# A nanobody against an FCP1 homology domain-containing protein

The starting design was a 115-residue nanobody seated against a helix and neighboring strands of an FCP1 homology domain-containing protein from a Bacillota bacterium.

Target: MPDKEKVLFIDIDGVLFGEYDGYYQLRPGVSSFFKWASRHFRTEFLTCWSWPRVQIFLESLYIDRRSLRLGYREWRNLKTDGINPESDDFYIVDDNLLVEEINQLKAWGMENRYLKVDKEGRDQLEHVKERIIRMEGIC

Starting design: QVQLQESGGGLVQPGGSLRLSCAASGSTSLIDFTGWYRQPPGKQREWVATISKLGRIDYADSVKGRFAISRDNAKNTVYLQMNDLKPEDTAVYYCNALVQGRMSWGQGTQVTVSS

This is the structural model for those sequences.
Amino acid sequence: MPDKEKVLFIDIDGVLFGEYDGYYQLRPGVSSFFKWASRHFRTEFLTCWSWPRVQIFLESLYIDRRSLRLGYREWRNLKTDGINPESDDFYIVDDNLLVEEINQLKAWGMENRYLKVDKEGRDQLEHVKERIIRMEGIC
Amino acid sequence: QVQLQESGGGLVQPGGSLRLSCAASGSTSLIDFTGWYRQPPGKQREWVATISKLGRIDYADSVKGRFAISRDNAKNTVYLQMNDLKPEDTAVYYCNALVQGRMSWGQGTQVTVSS
């Protein structure tokens, strides 16, 4: 068994969707990204969307959340309120964290765990994957 | 190119009912994922209800038991039946829809609940 699995926190708006080629639309490679991530992470949605709404969305895309280990993280005022730096070994994928959230990551010494996505970029999920591969030394 | 048109808004007394419609045009593909949102005066747009093409449904707590979302795939139309309306339901109601990976918004329809 792996000794420890990391958590991949991921938003939906601006991350799975981008504003490119004149439309607000799903980025290429959502399903393949989750398949790749499931080999290395427990993936948890960290989003303004409710968990039932996320589940309905995933089903509408024919994504089997259980086989890909997709879960959900509750949070209150800041997304970082849902993260425990003593127990979570994580990356956070988001297009625009609040200044207060970035400052909290800095206070934890974990600013490099923020994988910022360009809302207007097309291949941003591939860039996130490449960045994680470099940081973790994985395939 | 998918265009969404809401209709069915209006002025109603508290306790009354309205039925909103959201018709999609510009594509023959079914709506994969759709929802209703509302923007009360002076407030941010908030989520109201969601329905998938598979018929899974969820509601915001503030409308559960009073509102019902449904869809007619033959007409590519989504409905919001609003019962037992309250003054706090006053808002511009918007639909959105995911069709072939693209998300579109309608122009909105005004609902006013006033005694």

CDR1, CDR2 and framework residues Y37 and W47 gathered around the target's helix, P52 to L61. CDR3 lay along the strands, forming backbone hydrogen bonds with target Y24 and L26. Numbering is sequential along each chain and follows no antibody scheme.

All structures and changes in binding here were predicted, not measured. Each design was built on and compared with the best so far, the incumbent.

## L54→K/L98→F

Binder L54, in CDR2, grazed target E59, while L98, in CDR3, rested on target F17. Set against the start, the double swap had far superior predicted binding and became the incumbent. K54 formed a salt bridge with target E59, and F98 reached target F17, L26, S60 and L61. The larger ring probably filled a mostly nonpolar space between strands and helix, though this design alone could not apportion credit.

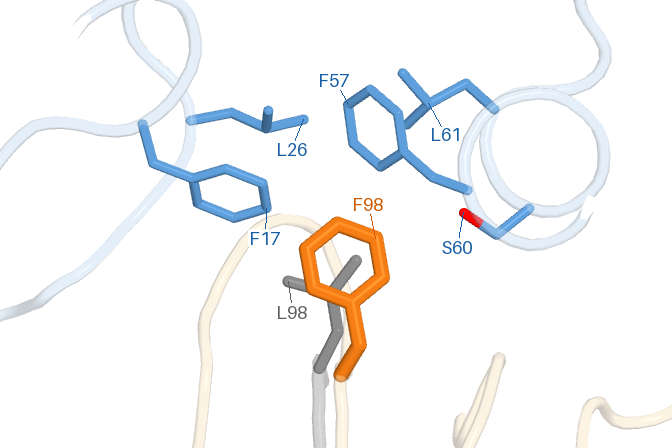
L98→F beside target F17, L26, F57, S60 and L61, with the old side chain gray, the new one orange and target residues blue. Throughout, dashed lines are the polar contacts of just the one model drawn; some don't hold up in repeat predictions, and the text doesn't count them.

## D32→P

Binder D32, in CDR1, lay against target S60. With proline there, the modelled hold loosened sharply, and no reliable pose emerged. Proline restricts the backbone and lacks an amide hydrogen, so it may have distorted the loop.

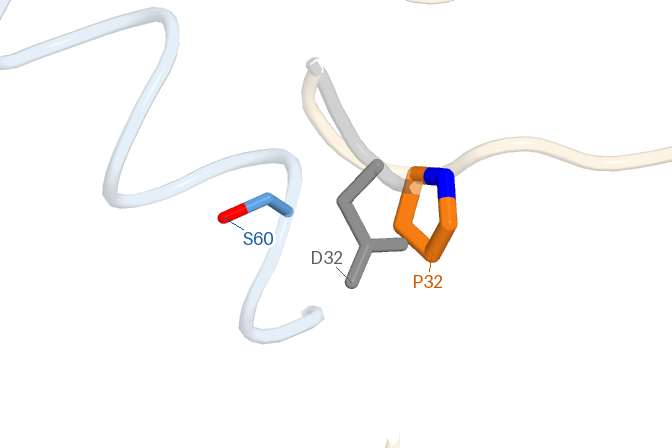
D32→P beside target S60.

## F98→I

Binder F98 spanned target F17, L26, S60 and L61. Compared with the incumbent, the isoleucine variant was predicted to be far worse. Its placement was uncertain, but a short, branched side chain presumably could not match the ring's reach.

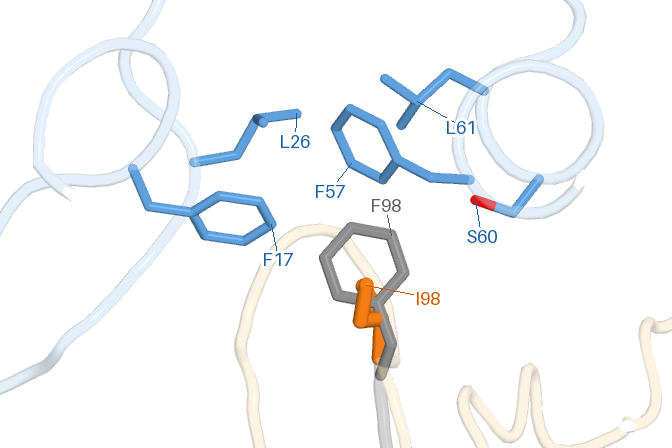
F98→I among target F17, L26, F57, S60 and L61.

## T50→A/R56→K

In CDR2, T50 and R56 both touched target I56, and R56 hydrogen-bonded to target Q55. Taking on both swaps brought a predicted loss of binding. A50 scarcely reached target I56, while K56 touched target Q55 and I56 without the hydrogen bond. Either thinner packing or the missing bond could have been responsible.

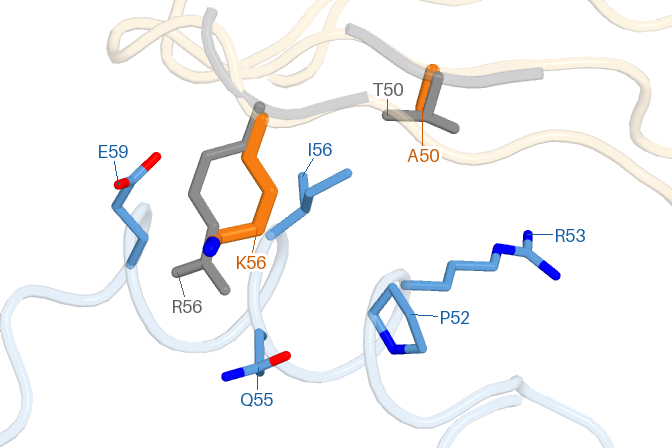
T50→A/R56→K near target Q55, I56 and E59.

## F33→Q/F98→I/G101→L

Binder F33, in CDR1, covered target I56 and S60, F98 bridged strands and helix, and G101, in CDR3, paired with the backbone of target L26. In the triple variant, computed recognition was far poorer, with no dependable pose. F98→I had been very costly alone, so the other swaps could not be judged.

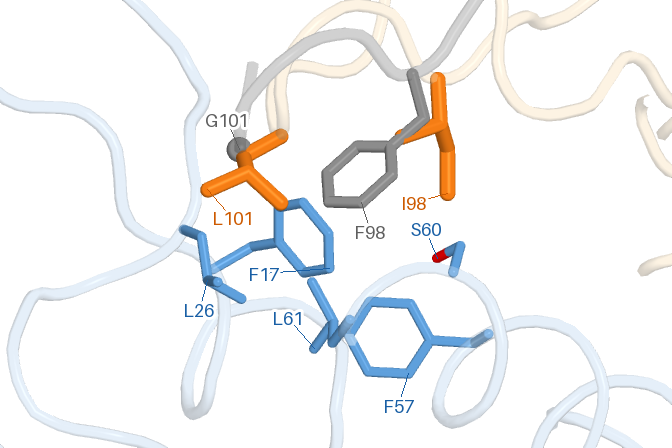
F98→I and G101→L near target F17, L26 and L61.

## R56→K/R102→G

Binder R56 contacted target Q55 and I56, while R102, in CDR3, lay on target Y23 and hydrogen-bonded to Q25. Applied to the incumbent, these swaps strongly disfavored predicted binding. The complex could not be placed with confidence. Glycine removed a contacting side chain and may also have slackened CDR3.

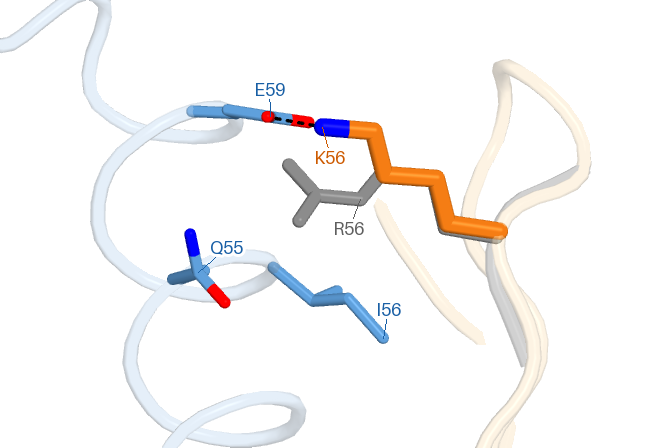
R56→K beside target Q55, I56 and E59.

## F33→L/S52→Y/D58→S

Binder F33 touched target I56 and S60. In CDR2, S52 met target I56 and hydrogen-bonded to E59, while D58 met target P52 and hydrogen-bonded to S50. Set against the incumbent, the variant showed far inferior computed binding. No trustworthy pose explained this, although tyrosine may have crowded the helix.

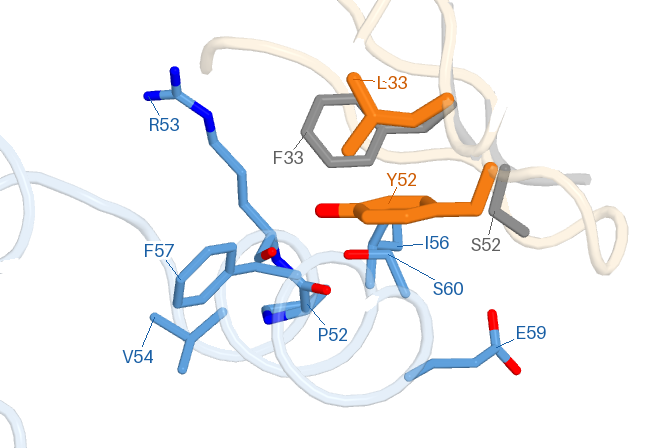
F33→L and S52→Y, laid onto the earlier pose, near target I56, E59 and S60.

## K54→L

This swap restored leucine where binder K54 had paired with target E59. The predicted hold was essentially unchanged, and the incumbent kept lysine. L54 only brushed E59, so the salt bridge apparently added little, perhaps because pairing charges costs them hydration. Since this variant differed from the start only by L98→F, the earlier gain could be assigned to the ring.

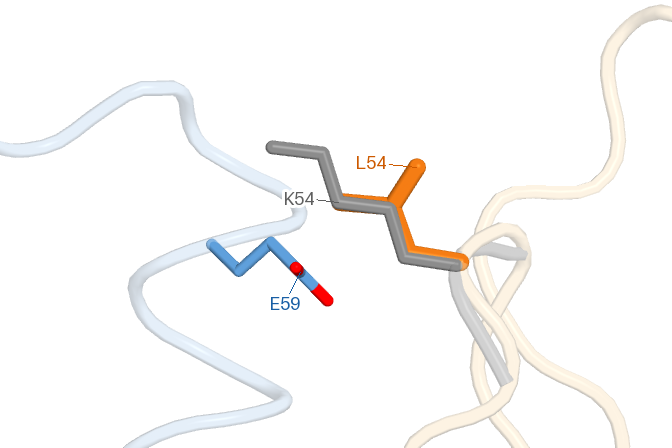
K54→L beside target E59.

## S52→Y/R102→I

Binder S52 contacted target I56 and E59, and binder R102 contacted target Y23 and Q25. Relative to the incumbent, modelled binding came out far worse, and the pose was unresolved. Bulk at position 52 was again a suspect, as was isoleucine's inability to replace arginine's hydrogen bond.

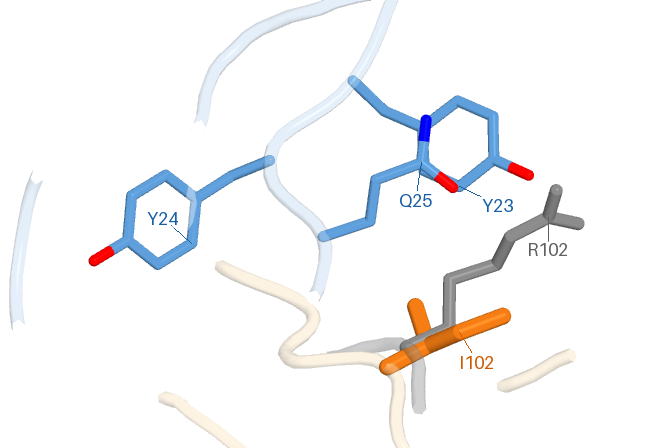
R102→I beside target Y23, Y24 and Q25.

## D32→S/F33→S

Both CDR1 residues touched target S60, and F33 also covered target I56. Adopting two serines caused a large predicted loss of binding. Each hydrogen-bonded to target S60, but position 33 no longer reached I56. Farther away, binder F98 lost target L26, and binder M103 lost its backbone bond to target Y24. Small polar groups apparently could not replace packing that helped seat the whole interface.

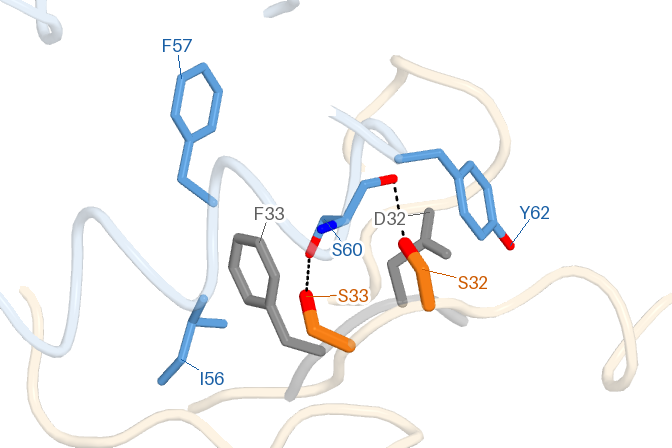
D32→S/F33→S near target I56, F57, S60 and Y62.

## S52→T/R102→D

Binder S52 and R102 hydrogen-bonded to target E59 and Q25, respectively. In this variant, predicted recognition was much poorer, and no convincing arrangement was found. Threonine's extra methyl may have crowded the helix, or the short, acidic aspartate may have failed to span target Y23 and Q25.

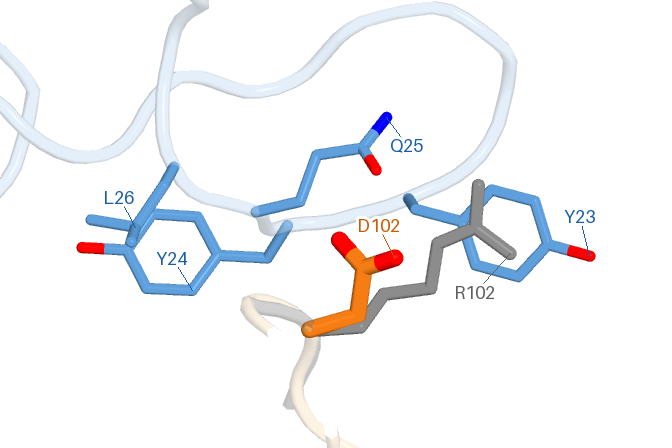
R102→D, laid onto the earlier pose, beside target Y23 to L26.

## D58→A

Binder D58 hydrogen-bonded to target S50 and touched P52. Applied to the incumbent, alanine favored predicted binding and was carried forward. A58 gave up the hydrogen bond but nestled against target P52 and R53. A methyl group probably suited this spot better than a carboxylate, which is costly to strip of water.

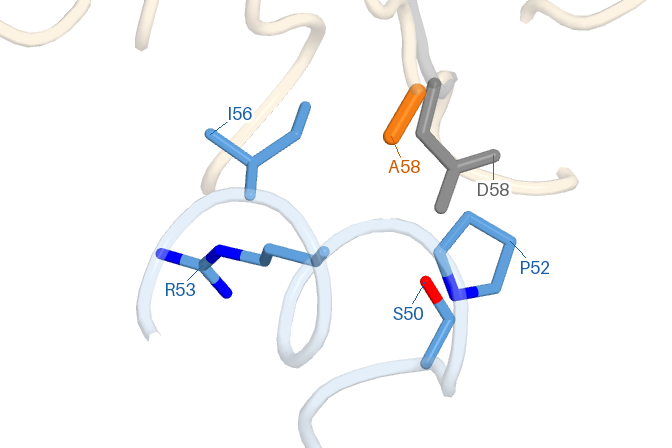
D58→A near target S50, P52, R53 and I56.

## D32→E/S52→G/G101→R

Binder D32 touched target S60, S52 met target I56 and E59, and G101 offered only its backbone bond to target L26. Set against the incumbent, this design had superior modelled binding and replaced it.

The longer E32 added a hydrogen bond to target Y62. R101 kept the backbone pairing, leaned on target L26 and hydrogen-bonded to the backbone of target R27. G52 surrendered the bond to target E59, and binder K54 lost its packing there, while binder R56 gained packing on E59 and a hydrogen bond to target Q55. Longer reach and extra room plausibly helped, but no swap was tested alone.

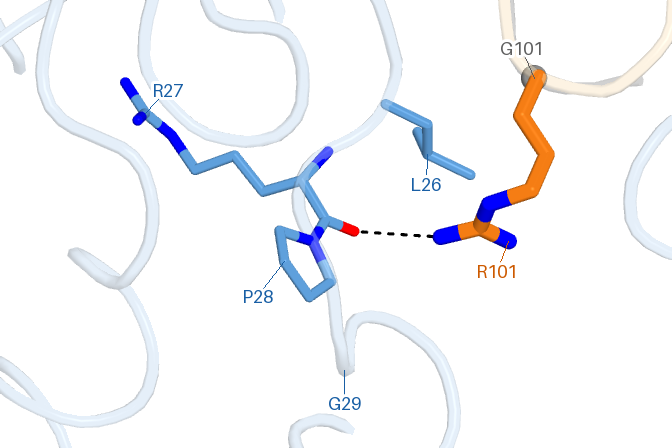
G101→R beside target L26, R27, P28 and G29.

## R102→L

Binder R102 lay across target Y23 and Q25, hydrogen-bonding to the latter. With leucine, the computed hold loosened. L102 touched both residues but made no hydrogen bond, suggesting that arginine's polar tip contributed beyond simple packing.

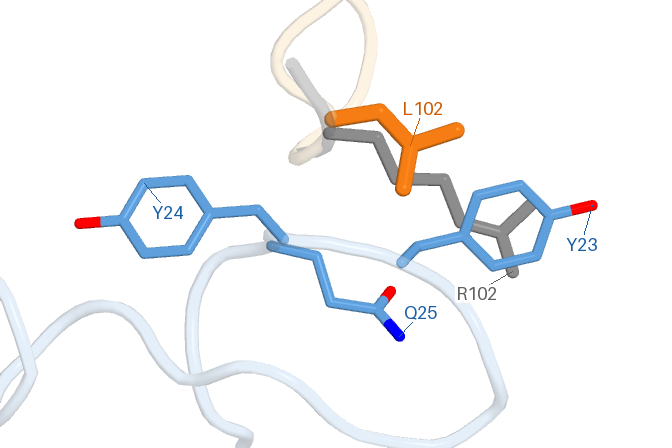
R102→L beside target Y23, Y24 and Q25.

## G52→S/A58→D

Binder G52 skimmed target I56, and A58 sat against target P52 and R53. Compared with the incumbent, the double reversal was predicted to bind worse. Hydrogen bonds to target E59 and S50 returned, as did binder K54's packing on E59, but binder R56 lost its bond to target Q55 and its packing on E59. The result agreed with the earlier preference for alanine at 58, leaving serine's share uncertain.

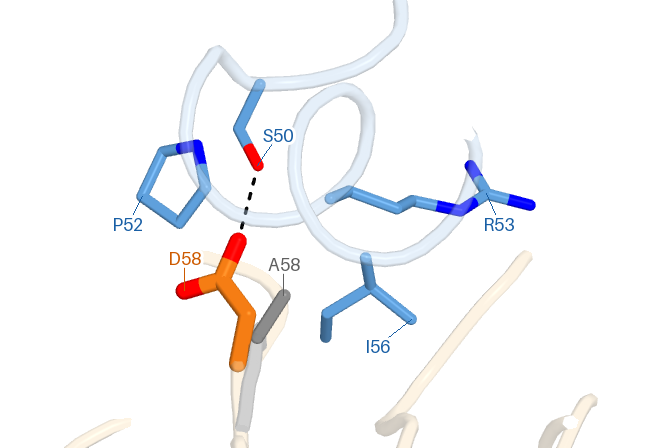
A58→D near target S50, P52, R53 and I56.

## E32→D/I57→P/R101→N

Binder E32 reached target S60 and Y62, I57 in CDR2 lightly touched target P52 and I56, and R101 engaged target L26 and R27. Taking on all three swaps produced a large computed loss of binding, without a credible pose. The shorter side chains may have missed their partners, or proline may have bent CDR2.

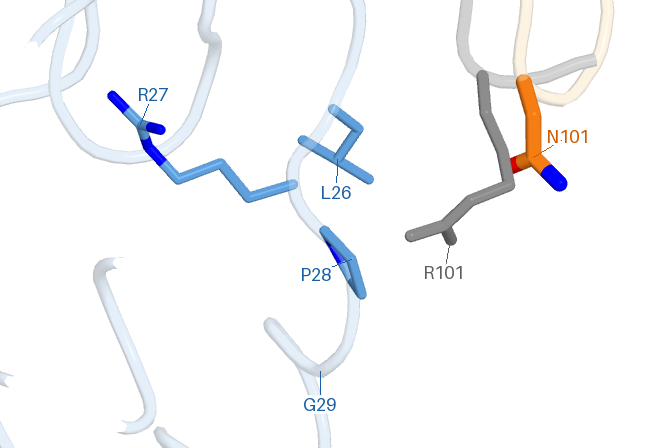
R101→N, laid onto the earlier pose, beside target L26 to G29.

## The final design: D32→E/S52→G/L54→K/D58→A/L98→F/G101→R

The best design was the incumbent established by D32→E/S52→G/G101→R. It was predicted to bind far better than the start, with a confidently modelled interface.

Final design: QVQLQESGGGLVQPGGSLRLSCAASGSTSLIEFTGWYRQPPGKQREWVATIGKKGRIAYADSVKGRFAISRDNAKNTVYLQMNDLKPEDTAVYYCNAFVQRRMSWGQGTQVTVSS

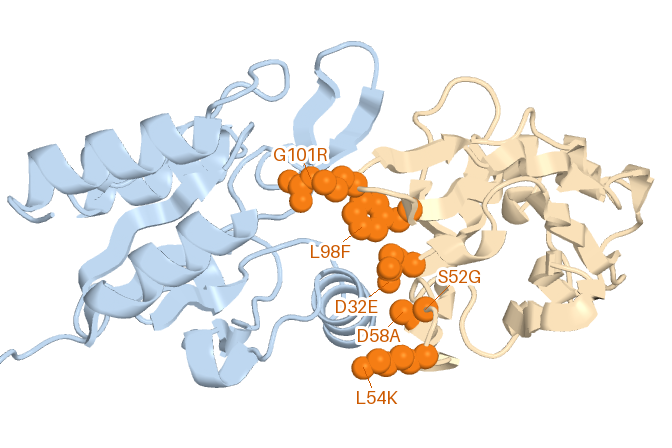
The final complex, with the target pale blue, the binder pale orange and side chains that differ from the start as orange spheres.

## What this target wants from a binder

The predictions most clearly favored phenylalanine at binder position 98, bridging the target's strands and helix better than leucine or isoleucine. Single swaps also supported alanine over aspartate at 58, against target P52 and R53, and arginine at 102, against target Y23 and Q25.

Combined swaps gave less direct support for an aromatic binder residue at 33, arginine at 56 and 101, glutamate at 32 and a very small residue at 52. Position 54 accepted lysine or leucine. Every incumbent retained CDR3's backbone pairing with target Y24 and L26.

The predictions disfavored proline at binder position 32, as well as designs that enlarged 52, removed the ring at 33 or put proline at 57. Extra hydrogen bonds were no guarantee of better predicted binding, particularly when they came at the expense of packing.